Client: What surface does this nanobody cover on its target, alpha-ribazole phosphatase from Bacteroidota?

Target sequence: MEIYLVRHTETVCEKGICYGQADVQIKPNYLSIFESIKNQIPKGAIVYSSSLKRCTILANYISSENYKTDSRLMEMNFGDWELKKWNDISLETMNPWMQDFVNVSVPNGESFIQLHKRVVSFLNDLKQSNSSNPVVIITHAGVIRSVLCQIYNLPLQDAFQYKVDFGEVKKIKL

Starting nanobody: QVQLVESGGGLVQPGRSLRLSCAASGYKFKQPFLAWYRQAPGKQRELVASINAFEDGFYADSVKGRFTISRDNGKNTVYLQMNSLKPEDTAVYYCNVTNGSYWGQGTQVTVSS

In silico complex, binder last:
């Protein structure tokens, strides 16, 4: 199965703002970027999207409103840290998570292993659909890293070796 | 075997600056976070600054606005630029790579008139 992983385009959030499942908007003047992304997507692809607005706006553009949302494709839930500047979160509060972001949950949020489990659940359902068409998944950096760890059999601790740029299209086989 | 080597410490007057370096050998940095800790005589080791894979820096309140952490993954090196040094900054400074619990030998910083 041929899969195209797409990260949403740049958001209105200033550099250094923490956001995951907070429903932030993308920067204006996105149409030329959306067109560039659309040109990298095979025709006839089945489009899945995170339910967050920064992803669905791109999904709607690419698919002419013919896409499916799935909440398992949402970014990590950063809980109490959502929309704070990273630098305003005390090091004492953040340190346990920094030492083990895979297993330690953000306060009132997720750990990376919890994100990974819901992403793998989605990938398993996608495998069982046995689609002959290419699949496009419009999602977030954390989810893309989770998928790549699963596909390439890498430990979740090593997920940040995968650079994932805004608007990037990455082709993989499932 | 991974080795971390801190350098750049010394004796300086209050208000002056130092730049610490920590070079890794034995592997390339893969971790999302690299950190500087310090330990003053008779005190517990405390986290001073951390930097993630995207080069966002995080700082203890006592050093915000004065210290800047940075990383150069090509050189396997993390830096701490320390400006406006105070006597309270006197400590041994250690770098740390969180996913392996590797520590360097430390570098002494002494701020005294």
């Amino acid at each position: 199965m041929e899969i195209y992983l797409v990260r949403h385009t740049e958001t209105v959030c200033e550099k250094g703002i923490c956001y995951g499942q907070a429903d932030v908007q993308i920067k204006p003047n996105y149409l030329s970027i959306f067109e560039s992304i659309k040109n990298q997507i095979p025709k006839g692809a089945i489009v899945y999207s995170s339910s967050l607005k920064r992803c669905t706006i791109l999904a709607n553009y690419i698919s002419s409103e013919n896409y499916k949302t799935d909440s398992r494709l949402m970014e990590m839930n950063f809980g109490d840290w959502e929309l704070k500047k990273w630098n305003d979160i005390s090091l004492e509060t953040m340190n346990p998570w920094m030492q083990d972001f895979v297993n330690v949950s953000v306060p009132n949020g997720e750990s990376f292993i919890q994100l990974h489990k819901r992403v793998v659940s989605f990938l398993n359902d996608l495998k069982q659909s046995n689609s002959s068409n290419p699949v496009v998944i419009i999602t977030h950096a954390g989810v893309i890293r989770s998928v790549l760890c699963q596909i390439y059999n890498l430990p979740l601790q090593d997920a940040f070796q995968y650079k994932v740029d805004f608007g990037e299209v990455k082709k993989i086989k499932l | 075997q991974v080795q971390l080597v801190e350098s750049g410490g010394g004796l300086v007057q209050p208000g002056r600056s130092l730049r610490l370096s920590c070079a890794a050998s034995g592997y390339k940095f893969k971790q999302p976070f690299l950190a500087w800790y310090r330990q003053a005589p008779g005190k517990q080791r405390e986290l001073v600054a951390s930097i993630n894979a995207f080069e966002d820096g995080f700082y203890a309140d006592s050093v915000k606005g004065r210290f800047t952490i940075s990383r150069d993954n090509g050189k396997n090196t993390v830096y701490l630029q320390m400006n406006s040094l105070k006597p309270e900054d006197t400590a041994v400074y250690y770098c740390n790579v969180t996913n392996g619990s590797y520590w360097g030998q430390g570098t002494q910083v002494t701020v005294s008139s």

Consultant: The modelled site spans helices and adjoining loops, mixing aromatic and methionine side chains with polar ones. All structures and binding outcomes here are computed, not measured. Numbering runs sequentially along each chain rather than by an antibody scheme. Every swap is made in the binder, on the baseline, meaning the best design so far.

Client: Does S50D/F54Y/F58K/T98H make it a weaker binder?

Consultant: Yes, it is predicted to be weaker. Neither the start nor this variant settles into a reliable pose, so contacts cannot explain why. The start remains the baseline.

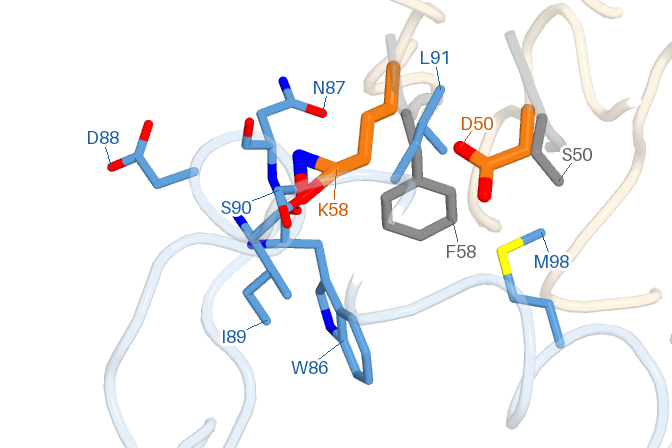
F58K and S50D near target W86, L91 and M98, with old side chains gray, new ones orange and target residues blue. Here and below, any dashes link polar atoms that lie close in one sampled model; a bond that most other predictions lack is treated as absent in the text.

Client: Would dropping D56Y mean missing a better binder?

Consultant: Yes, keep it; predicted binding improves. The binder now has a credible pose, with Y56 in CDR2 lying against target G16 and W86 and hydrogen-bonding to the G16 backbone. Tyrosine probably suits this spot by pairing a polar tip with a broad ring that aspartate lacks. This becomes the baseline.

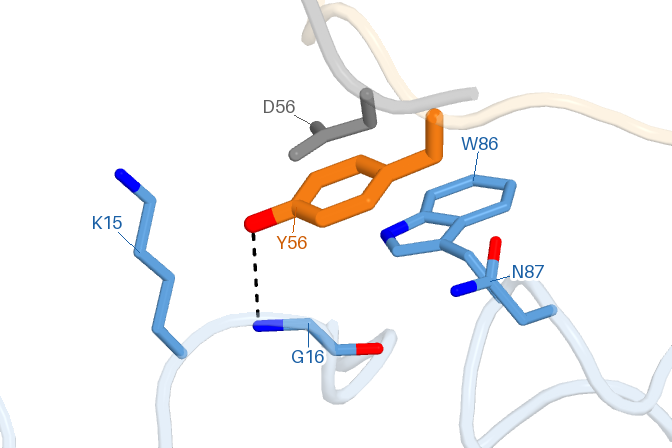
D56Y beside target K15, G16, W86 and N87.

Client: Does F54Y/F58M/N99I/G100Y tighten or loosen the modelled complex?

Consultant: It tightens it, and all four swaps carry forward. In CDR3, N99 only grazes target Q99, whereas I99 rests on target F101 and Q157. Y100 meets target Q157 and hydrogen-bonds to D158, where glycine has no lasting contact. Binder positions 54 and 58 both lose packing, so CDR3 plausibly supplies the gain, though no swap is isolated.

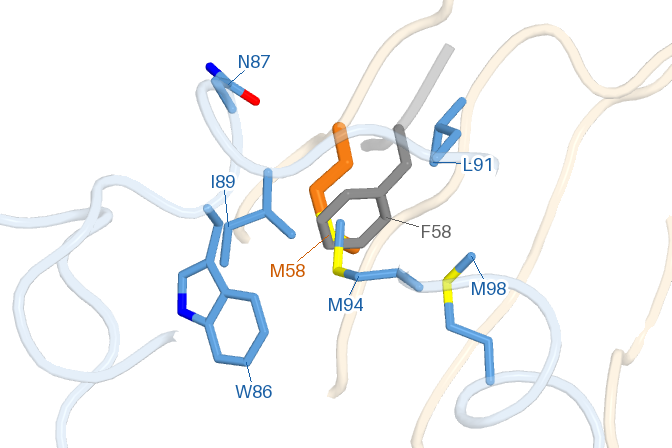
F58M among target W86, L91, M94 and M98.

Client: True or false: F33Y/Y59N would cost some binding.

Consultant: True, the model loses binding. Either ring at CDR1 position 33 sits on target W97 and M98, and either residue at CDR2 position 59 skims target N87 and L91. These unchanged contacts leave the loss unexplained.

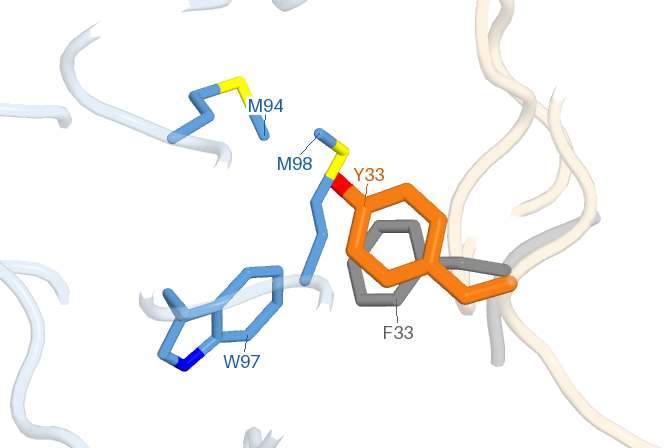
F33Y beside target M94, W97 and M98.

Client: If F33N were made, would binding suffer?

Consultant: Yes, predicted binding suffers badly. N33 hydrogen-bonds to the backbone of target M98 but gives up the ring's contact with W97. Binder S50 and M58 also lose target M98 and W86, respectively. A small amide seems a poor substitute for a ring on this hydrophobic patch.

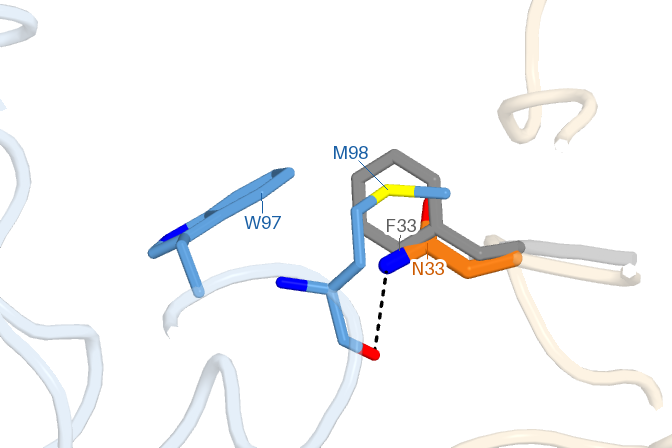
F33N with target W97 and M98.

Client: After A53G/Y54L/T98D/Y100E, does it bind more or less avidly?

Consultant: Far less avidly in the prediction, with no dependable pose. In the baseline, A53 touches target F160, T98 meets target M98 and Q99, and Y100 bonds to target D158. Glutamate might repel that aspartate, but any of the four swaps could contribute.

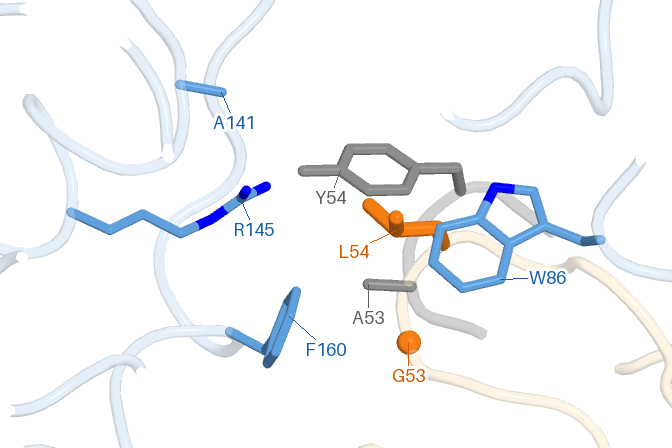
Y54L and A53G near target W86, R145 and F160.

Client: Does F33T/G57P/M58S/T98E weaken binding?

Consultant: Yes, predicted binding is much weaker, and the pose becomes uncertain. Small polar residues replace F33, which covers target W97 and M98, and M58, which covers target W86 and M94. Lost hydrophobic surface is one likely cause, and proline might also distort CDR2.

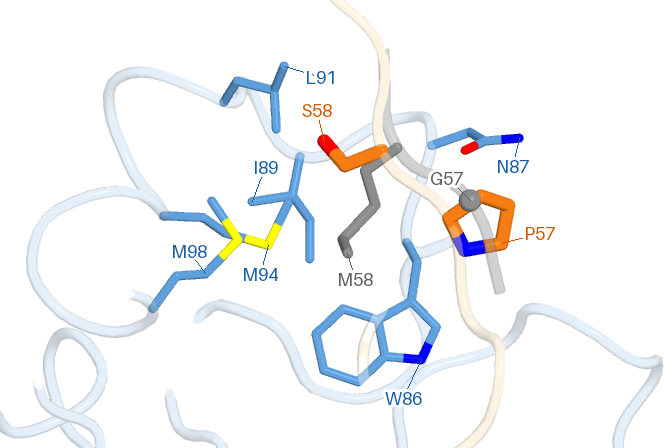
M58S and G57P, laid onto the earlier design's pose, near target W86, N87 and M94.

Client: Would dropping A53G/Y59W mean missing a better binder?

Consultant: No, drop it; computed binding declines. W59 sits against target N87, which tyrosine merely brushes, but G53 loses target F160, and binder P32 loses target F101. Alanine's methyl may matter more than the bigger ring, though the effects are not separated. The baseline stands.

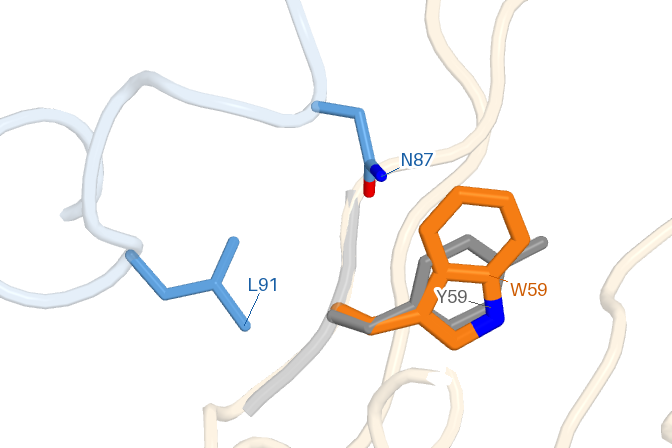
Y59W beside target N87 and L91.

Client: In the model, does M58F/T98P tighten or loosen the complex?

Consultant: It tightens the modelled complex, and both swaps join the baseline. Restored F58 reaches target L91 as well as W86 and M94, while binder Y54 gains target W86. P98 touches target M98 and Q99 just as threonine does. Fuller hydrophobic packing, a stiffer CDR3, or both could be responsible.

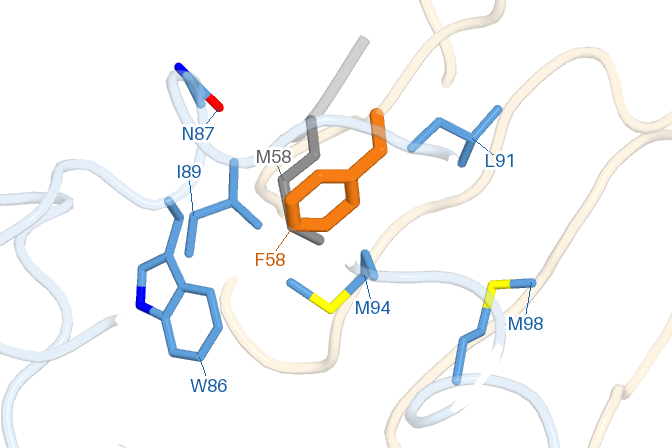
M58F among target W86, L91 and M94.

Client: True or false: Q31H/F58L would cost some binding.

Consultant: True, and the predicted loss is large. H31 in CDR1 gains target F101, but L58 trades target W86 for N87. Binder Y54 also loses target W86, and binder A53 loses target F160. Hydrophobicity alone may be insufficient at 58, although histidine could share the blame.

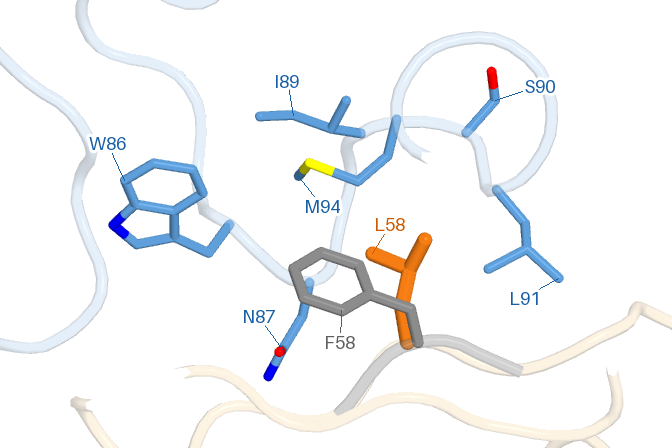
F58L near target W86, N87, L91 and M94.

Client: Would binding suffer with K28E?

Consultant: No, it is expected to hold about steady. Neither side chain at this CDR1 position keeps contact with the target, which probably explains why reversing the charge matters little. The baseline retains lysine.

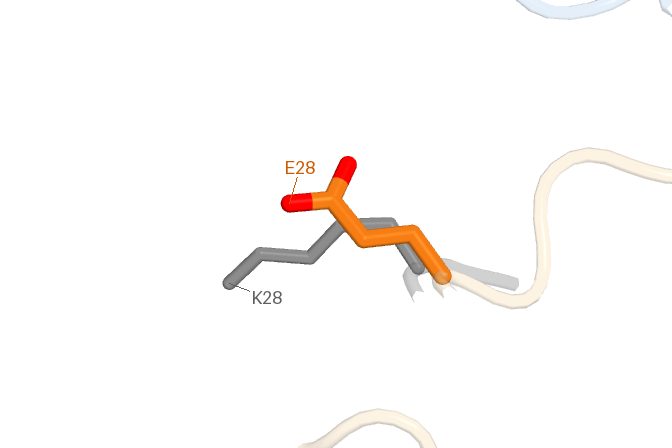
K28E, with no target residue close enough to draw.

Client: After Q31A/P32Y, does it bind more or less avidly?

Consultant: More avidly, the model suggests, so both swaps are kept. Q31 hardly reaches target Q157 and D158, whereas A31 nestles against target F160 and Q161. Y32 exchanges proline's packing on target F101 and F160 for a hydrogen bond to D158, and binder F33 picks up both rings. CDR1 seems to fit better overall, despite some lost contacts with target M94 and M98.

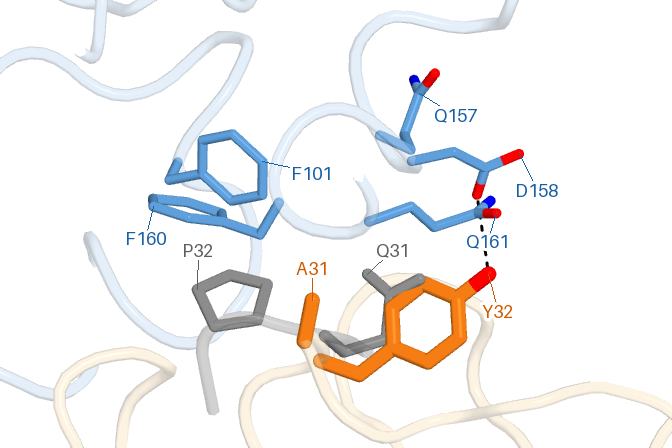
P32Y and Q31A near target F101, D158, F160 and Q161.

Client: Does Y32V/Y54R/Y56I/Y100R make a weaker binder?

Consultant: Yes, far weaker by prediction. V32 loses the hydrogen bond to target D158, and I56 loses both target W86 and the bond to G16. R54 leaves target W86 and F160 and lies near target R7, where like charges probably repel. R100 forms a salt bridge with target D158, apparently too little compensation.

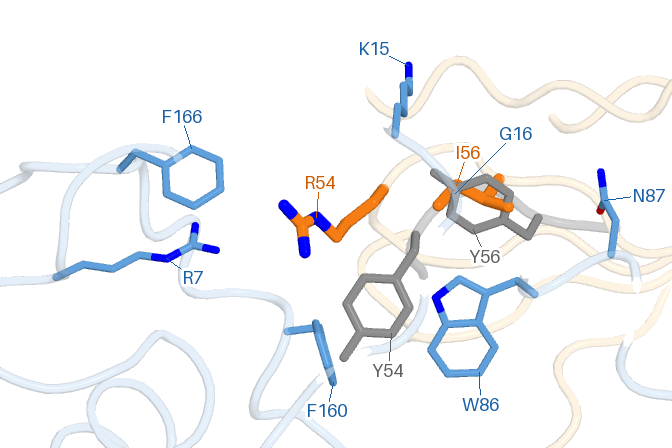
Y56I and Y54R near target R7, G16, W86 and F160.

Client: Would dropping K28E/F33N mean missing a better binder?

Consultant: No, drop it; predicted binding falls. E28 stays clear of the target, while N33 holds target M98 but loses W97, F101 and F160. Given how each swap behaves alone, the missing ring is the likely cause.

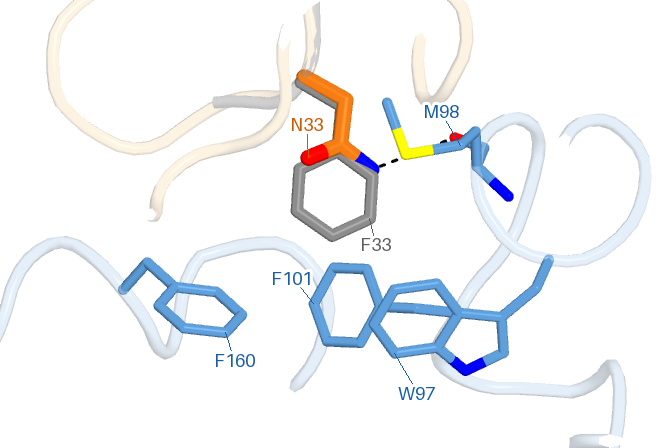
F33N among target W97, M98, F101 and F160.

Client: Does E55G tighten or loosen the complex?

Consultant: Neither; modelled binding is about the same. Although its CDR2 neighbours touch the target, position 55 makes no persistent contact as either residue. The baseline keeps glutamate.

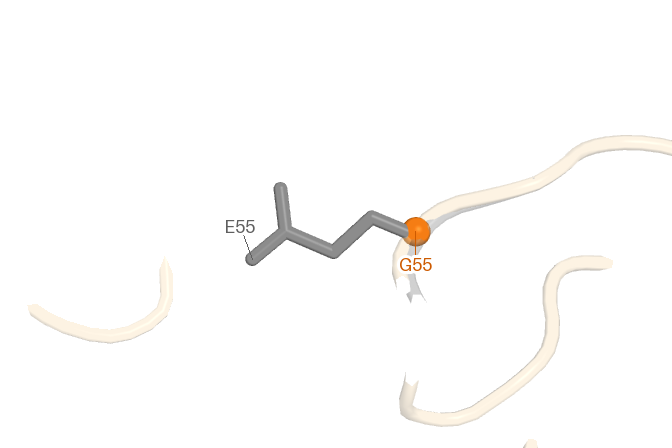
E55G, with no target residue near enough to show.

Client: True or false: F33N/L34M would cost some binding.

Consultant: True, a great deal is lost in the prediction. N33 again keeps only target M98, and position 34 stays off the interface. Binder Y54 gains a hydrogen bond to target R145 but loses W86, and binder Y100 loses packing against target D158. Methionine might add to the damage indirectly by shifting the loops.

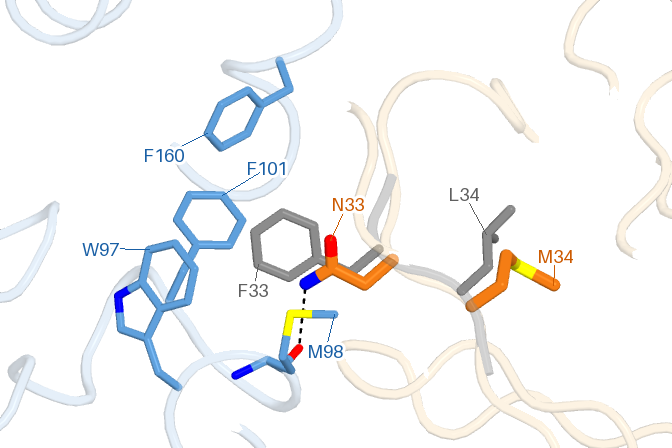
F33N and L34M, with target W97, M98, F101 and F160.

Client: Which design comes out best?

Consultant: The one carrying Q31A/P32Y/F54Y/D56Y/T98P/N99I/G100Y. It is predicted to bind far better than the start, with a confidently modelled interface.

Final sequence: QVQLVESGGGLVQPGRSLRLSCAASGYKFKAYFLAWYRQAPGKQRELVASINAYEYGFYADSVKGRFTISRDNGKNTVYLQMNSLKPEDTAVYYCNVPIYSYWGQGTQVTVSS

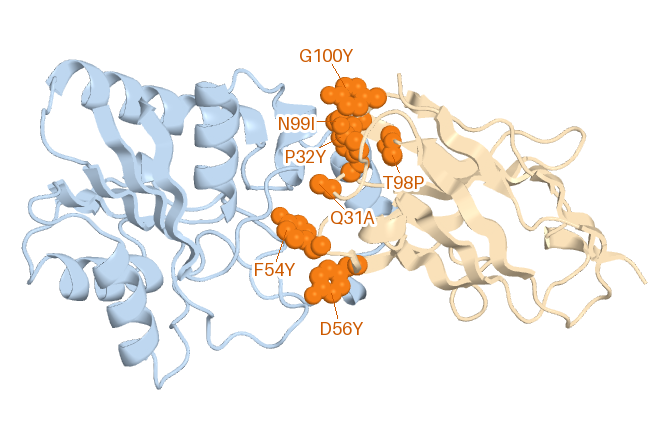
The whole final complex, with the target pale blue, the binder pale orange and side chains that differ from the start as orange spheres.

Client: What does this target want from a binder?

Consultant: The predictions favor aromatic rings over its hydrophobic surface: binder F33 on target W97, M98, F101 and F160, and binder F58 on target W86, L91 and M94. They favor tyrosine where hydrogen bonds are available, most clearly at binder 56 against the target G16 backbone, and also at 32 and 100 against target D158.

Small alanines at binder 31 and 53 and a ring at 54 fit around target F160, while binder P98 and I99 cover target Q99 and F101, respectively. Support for these, and for positions 32, 58 and 100, comes only from combined swaps. The predictions argue against shrinking the rings at 33 and 58, even for a new hydrogen bond, and more tentatively against placing positive charge near target R7 or negative charge near target D158.